# Design review: a nanobody against Acinetobacter baumannii RuvA

The target was the Holliday junction branch migration complex subunit RuvA from Acinetobacter baumannii.

Target sequence: MIGCLIGEVFALEAPTVLLNVNGVGYEIDTPLSTFCQLQKGQKVTLWTHLVVREDAQQLYGFSDAQEKTIFRTLLKVNGVGPKMALGILSTLSVELLVHTIEHDDVNTLVKVPGVGKKTAERLMIELRDRFKTLAQGTSSAAALPQIQFVSNSPVAEAEAALQSLGYKPLEAQKAVAAVKADYTESADIIRAALKSMMK

Starting nanobody, numbered sequentially rather than by an antibody scheme: QLQLVESGGGLVQAGGSLRLSCTASGSTVITGWFRQGPGKEREFVAVILVFNDRTYYVDSVKGRFTISRDNAKNTLYLQMNSLKSEDTAVYYCAAVQNLPYFYFDYWGKGTRVTVSS

Predicted structure:
């Protein structure tokens, strides 16, 4: 199969990257997190997954091997196709996705565009065990990131979670500080901080 | 059909600032700015996710450009600071309306930004 491609970015048309690999142009669909890092002329390694259908072949590519692993795990969930999986990864970071599943936060999943309540519930049920299996002791080079549920203070966990969502450290710190007195669990702090930041 | 209308383009000297606006006729899920310079292909500039205000920028504008939105006015902004001659382009507003995937199907007509040295 095609596990990675090393080449030069020849063209960009969101969400597709045309990657020149020694004279061969590969069309590769990417999540926003990968696409936005790329510039024409840049030499890059993309971690790839090939989807083969009766009438098409499609490459999906990631700047991070861990993102590829999560993408492939998402595809195992019934009702989740490649486009939905890219949408989930474009909307939620790997870290936020793992956190959302670990804390049974169905409300965050249903807010992802194209993810309805039935799909969000299925994601919650099926990914919980799959993410635990990936974290618990695979010797695979594509193992989950070192997303440790470190039982520091709930405040520190909430700040780290908001930063994983793409908020700047100062933004995360201010939002958590505004709500931390009202809650004792990091999940509750995260929810309250997100509400205040989305207003 | 979703309509996007840009405004705020113009002539500015290098080092100056402009603020672009884009008003949408309906709801969107991802919206952003692309640009096409003279003799160049259209390129990504910045996008914002309506869901959580997560942003992405092309490296050449990081620290200089800020994308934002006003939900009540259904309006997208691009604050462009420290403008350089290479920022001269037609700037397009683009949007994803209905899909979980960032496939930009809707485009404005563009607004011209000229940066004189």
């Amino acid at each position: 199969m095609i596990g990675c491609l090393i080449g030069e970015v020849f063209a960009l048309e969101a969400p597709t990257v045309l990657l020149n690999v020694n004279g061969v142009g590969y069309e590769i669909d990417t999540p926003l997190s990968t696409f936005c890092q790329l510039q024409k002329g840049q030499k890059v390694t993309l971690w790839t997954h090939l989807v083969v259908r009766e009438d098409a072949q499609q490459l999906y590519g990631f700047s991070d091997a861990q993102e590829k692993t999560i993408f492939r795990t998402l595809l195992k969930v019934n009702g989740v196709g490649p486009k939905m999986a890219l949408g989930i990864l474009s909307t939620l970071s790997v870290e936020l996705l793992v956190h959302t599943i670990e804390h049974d936060d169905v409300n965050t999943l249903v807010k992802v565009p194209g993810v309805g309540k039935k799909t969000a519930e299925r994601l919650m049920i099926e990914l919980r065990d799959r993410f635990k299996t990936l974290a618990q002791g695979t010797s695979s080079a594509a193992a989950l990131p070192q997303i440790q549920f470190v039982s520091n203070s709930p405040v520190a966990e909430a700040e780290a979670a908001l930063q994983s969502l793409g908020y700047k450290p100062l933004e995360a710190q201010k939002a958590v500080a505004a709500v931390k007195a009202d809650y004792t669990e990091s999940a509750d702090i995260i929810r309250a901080a997100l509400k205040s930041m989305m207003k | 059909q979703l309509q996007l209308v840009e405004s705020g383009g113009g002539l500015v000297q290098a080092g100056g600032s402009l603020r672009l606006s884009c008003t949408a006729s309906g709801s969107t899920v991802i919206t952003g700015w692309f640009r096409q310079g003279p003799g160049k292909e259209r390129e990504f500039v910045a996008v914002i996710l309506v869901f959580n205000d997560r942003t992405y920028y092309v490296d050449s504008v990081k620290g200089r450009f800020t994308i934002s939105r006003d939900n009540a006015k259904n309006t997208l902004y691009l604050q462009m600071n420290s403008l350089k001659s290479e920022d001269t382009a037609v700037y397009y507003c683009a949007a994803v309306q209905n899909l979980p995937y960032f496939y930009f199907d809707y485009w404005g007509k563009g607004t011209r930004v000229t940066v004189s040295s």

All structures and outcomes here were predicted rather than measured, and real binding may differ.

## 1. Y56N

The Y56N variant's predicted binding was far weaker than that of the starting design, which remained the baseline. Binder Y56 had rested against the target's helical L32, S33 and C36 and hydrogen-bonded to the backbone of S90. With asparagine, the nanobody could not be placed reliably, suggesting that a small polar side chain could not cover this largely nonpolar patch.

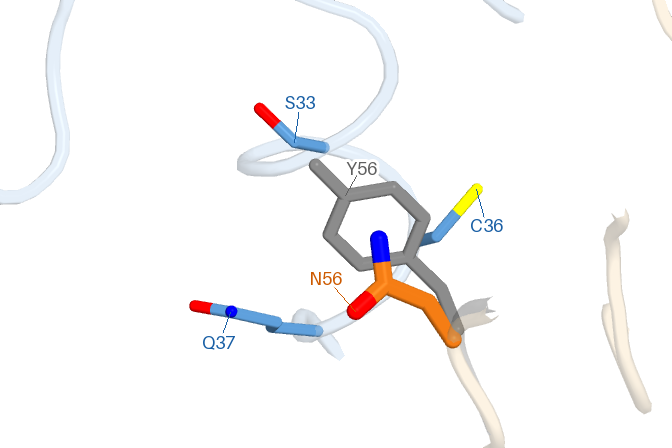
Y56N, with the old binder overlaid on the new pose, the old side chain gray, the new one orange, and target S33, C36 and Q37 blue. These views use one predicted model apiece and draw its polar contacts as dashes; the text goes by what most predictions agree on, which may be fewer bonds.

## 2. F102Y

With F102Y in place, the binder was predicted to outbind the baseline by a wide margin. F102 had touched only target L32, whereas Y102 also lay against A14, P15, T30, P31, F35 and S90. It hydrogen-bonded to target T30 and to the backbone of T30, P31 and L32, so the added hydroxyl probably anchored the ring. Binder Y56 lost its hydrogen bond to target S90. This variant became the baseline.

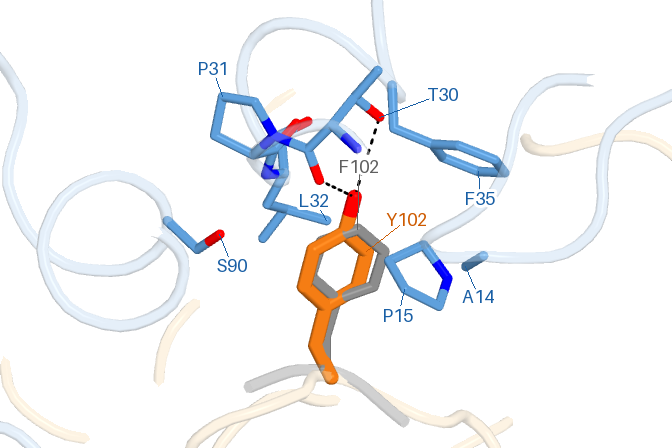
F102Y among target A14, P15, T30, P31, L32, F35 and S90.

## 3. L49V

The L49V variant was expected to bind more tightly than the baseline, and the change was carried forward. Leucine had contacted target L32 and T91, while valine reached only T91. A shorter, beta-branched residue may have suited the binder's strand, but the contacts did not explain the gain.

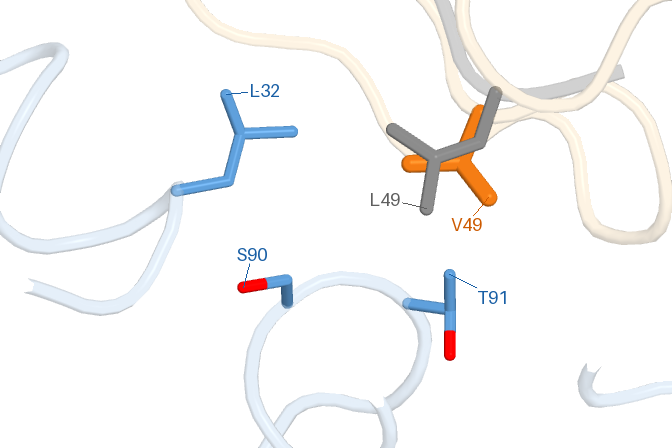
L49V beside target L32, S90 and T91.

## 4. F51V+Y103S

The F51V+Y103S variant's modelled binding roughly paralleled the baseline's, and neither change was kept. F51 had spanned target T91, L92, K111 and V112, of which valine retained only K111. Y103 had leaned on target P15, while serine merely grazed A14 and P15. Neither ring seemed essential, although a new contact between binder P100 and target M84 may have compensated.

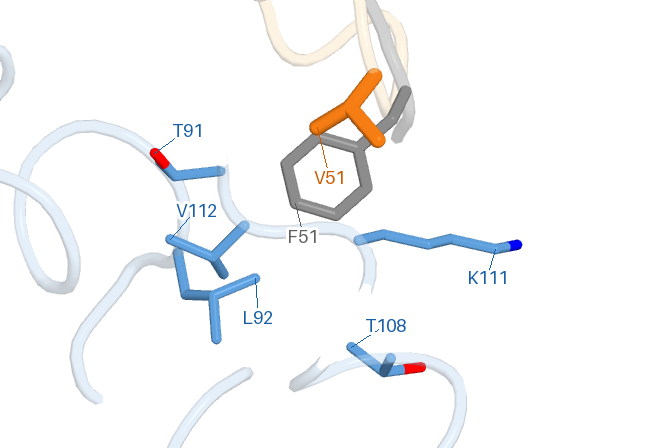
F51V with target T91, L92, T108, K111 and V112.

## 5. N98P

Given N98P, computed binding dropped, so the baseline stood. N98 had made no consistent target contact, and proline only brushed target P113 and G114. The binder nevertheless shifted, forming some new contacts but separating its L99 from target P113 and its P100 from target K83. Proline's constrained backbone may have reshaped the binding loop unfavorably.

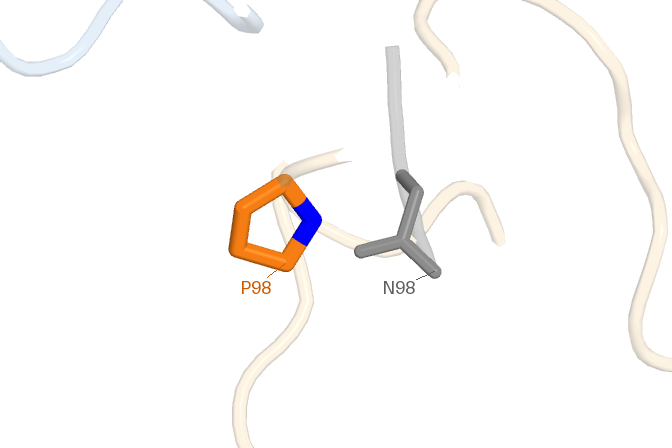
N98P, with no target residue near enough to be drawn.

## 6. L99V+Y103W

The L99V+Y103W pair lowered predicted affinity and was discarded. Valine preserved leucine's contact with target P113, while tryptophan extended beyond target P15 to A14, P31, L32 and S90. The pose moved, and binder Y101 lost its hold on target P15 and D29. The bulky indole may have crowded the site used by binder Y102, though neither change was tested alone.

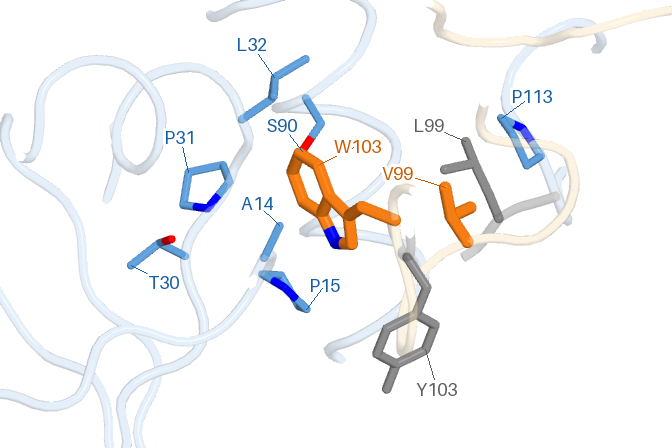
L99V+Y103W with target A14, P15, P31, L32, S90 and P113.

## 7. F51H+Y56L

For the F51H+Y56L variant, predicted binding was about on par with that of the baseline, which was retained. Histidine kept target T91, K111 and V112 within reach but lost L92. Leucine covered target L32, S33 and C36 just as tyrosine had, and binder R54 gained hydrogen bonds to the target backbone at L89 and S90. Set beside Y56N, this suggested that position 56 needed hydrophobic bulk more than an aromatic ring.

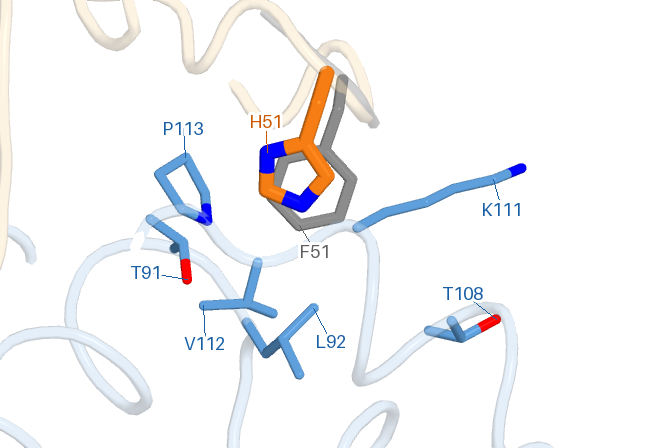
F51H near target T91, L92, K111 and V112.

## 8. Y102L

With Y102L in place, the binder was predicted to underperform the baseline, so tyrosine stayed. Leucine settled against target P15, L86 and S90, giving up tyrosine's packing and hydrogen bonds along T30, P31 and L32. Hydrophobicity alone seemed insufficient where the target offered polar backbone groups.

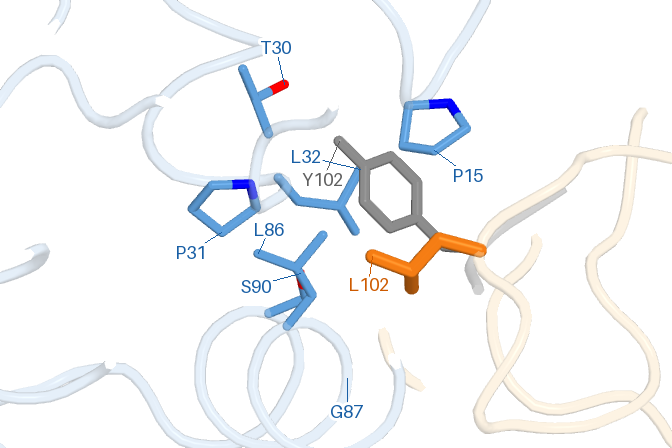
Y102L with target P15, T30, P31, L32, L86 and S90.

## 9. N52D

The N52D variant was expected to bind about as tightly as the baseline and was not adopted. Asparagine's hydrogen bond to the target's T91 backbone gave way to an aspartate contact with target M198. Binder R54 gained a hydrogen bond to the target's S90 backbone, which may have offset the loss.

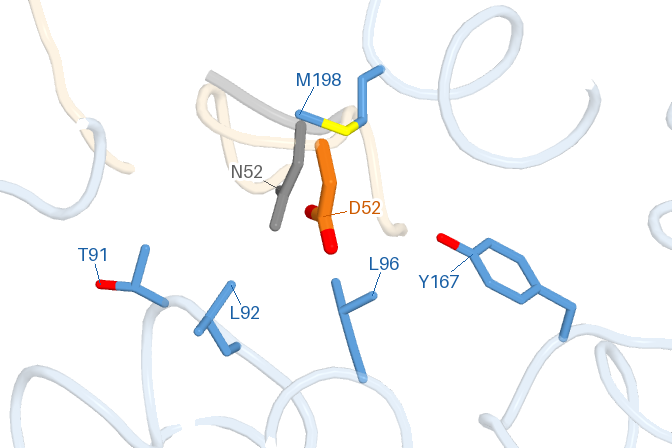
N52D among target T91, L92, L96, Y167 and M198.

## 10. V29S+R54V

The V29S+R54V variant's computed binding roughly matched the baseline's, and both changes were set aside. V29 had sat against target P113, and R54 against target S93. Serine scarcely reached P113, and valine only skimmed target T91 and L96. Both original contacts therefore looked peripheral.

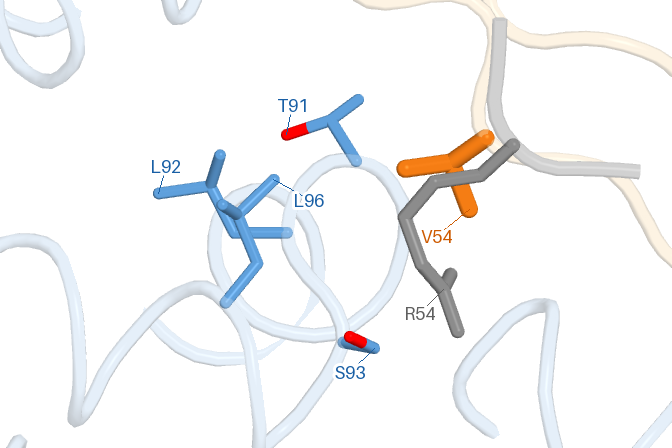
R54V beside target T91, L92, S93 and L96.

## 11. N52D+Y101D

Given N52D+Y101D, modelled binding fell, leaving the baseline in place. Y101 had lain against target P15, D29, K83 and L86, with hydrogen bonds to D29 and Y60, but aspartate found no lasting partner. Binder position 52 again lost its bond to target T91, this time touching L96. Because N52D alone had been neutral, Y101D was the likelier cause, plausibly by removing nonpolar surface and bringing a negative charge toward target D29.

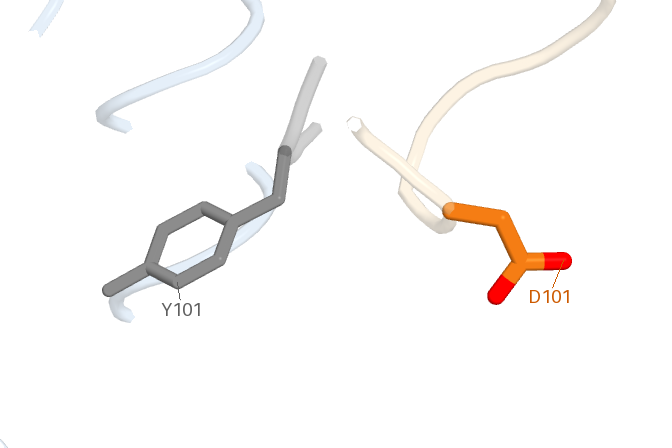
Y101D, with the old binder overlaid on the new pose and no target residue close enough to show.

## 12. Y102T

The Y102T change reduced predicted affinity relative to the baseline and was not kept. Threonine made only glancing contact with target P15, L86, G87 and S90, and none of tyrosine's hydrogen bonds survived. A hydroxyl apparently helped only on a side chain long enough to deliver it to target T30.

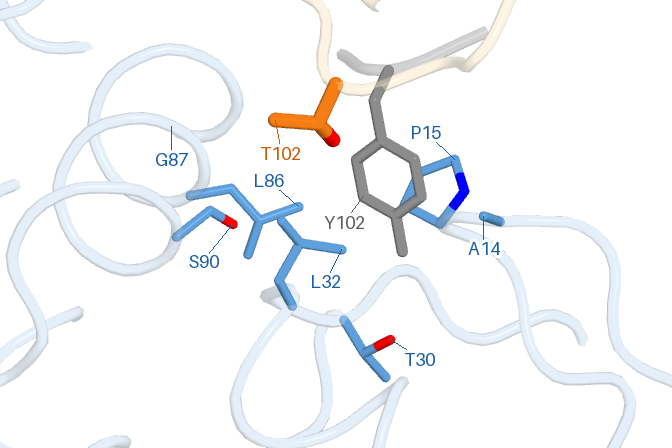
Y102T with target P15, T30, L32, L86, G87 and S90.

## 13. L99N+Y101P

The L99N+Y101P variant's predicted binding was stronger than that of the baseline, which it replaced. Proline retained tyrosine's packing against target P15, K83 and L86 without the hydrogen bonds to D29 and Y60. Asparagine largely gave up leucine's contact with target P113, but binder P100 now met P113 and G114. Binder Y102 lost its bonds to the target backbone at P31 and L32. Consecutive prolines may have stiffened the loop in a useful shape, although the gain could not be assigned to either change alone.

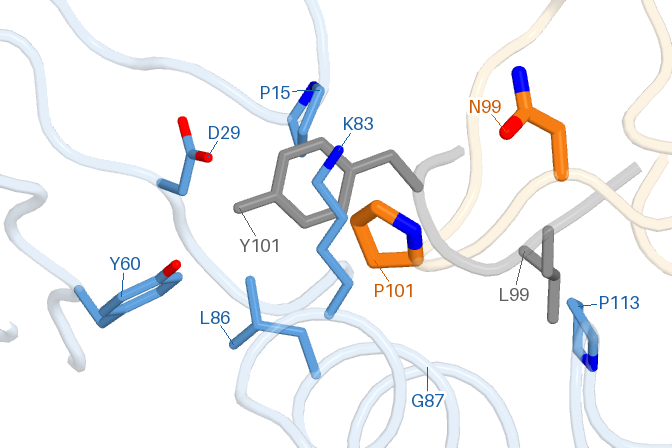
L99N+Y101P with target P15, D29, Y60, K83, L86 and P113.

## 14. Y102F

With Y102F in place, the binder was predicted to fall short of the new baseline, which was kept. Tyrosine had still hydrogen-bonded to the target's T30 backbone and nestled among A14, P15, P31 and L32. Phenylalanine instead lay against target G87, S90, T91 and P113, supporting the inference that the hydroxyl held the ring in position.

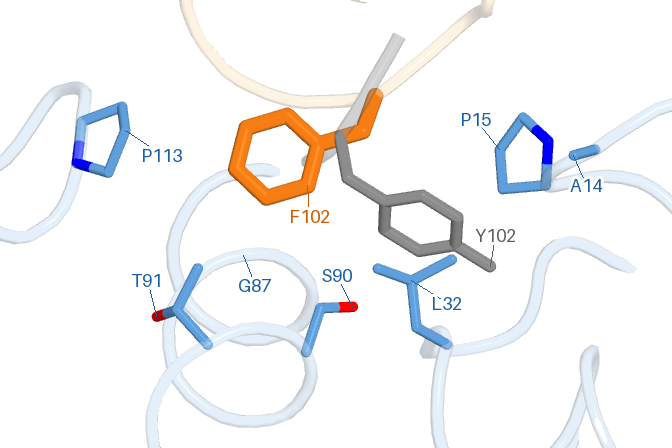
Y102F with target A14, P15, L32, G87, S90, T91 and P113.

## The best design and what the predictions favored

The best design was variant 13, carrying L49V+L99N+Y101P+F102Y. It was predicted to bind far better than the starting nanobody, and its interface was modelled with confidence.

Final sequence: QLQLVESGGGLVQAGGSLRLSCTASGSTVITGWFRQGPGKEREFVAVIVVFNDRTYYVDSVKGRFTISRDNAKNTLYLQMNSLKSEDTAVYYCAAVQNNPPYYFDYWGKGTRVTVSS

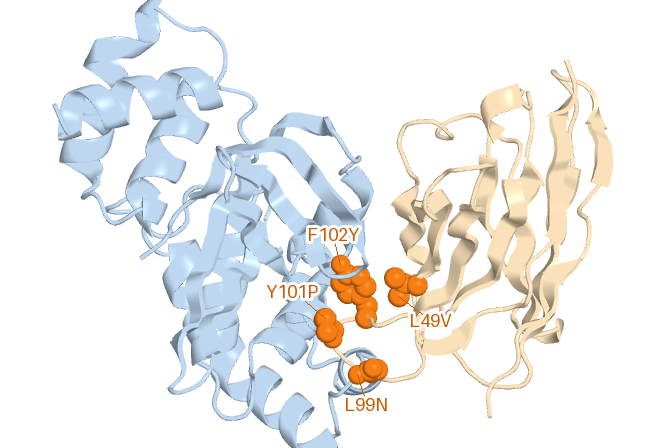
The final complex, with the target pale blue, the binder pale orange, and side chains that differ from the start as orange spheres.

Above all, the predictions favored tyrosine at binder position 102, with its ring against target P15 and L32 and its hydroxyl reaching the T30 backbone. Position 56 called for a substantial hydrophobic side chain over target L32, S33 and C36, with leucine tolerated in a paired change. Position 101 suited a ring against target P15, K83 and L86, best as proline alongside binder N99. Valine was preferred to leucine at 49, while binder positions 29, 51, 52 and 54 accepted the substitutes tried.

The predictions argued against asparagine at 56, proline at 98, and phenylalanine, leucine or threonine at 102. On the less direct evidence of paired changes, they also disfavored aspartate at 101 and the combination L99V+Y103W.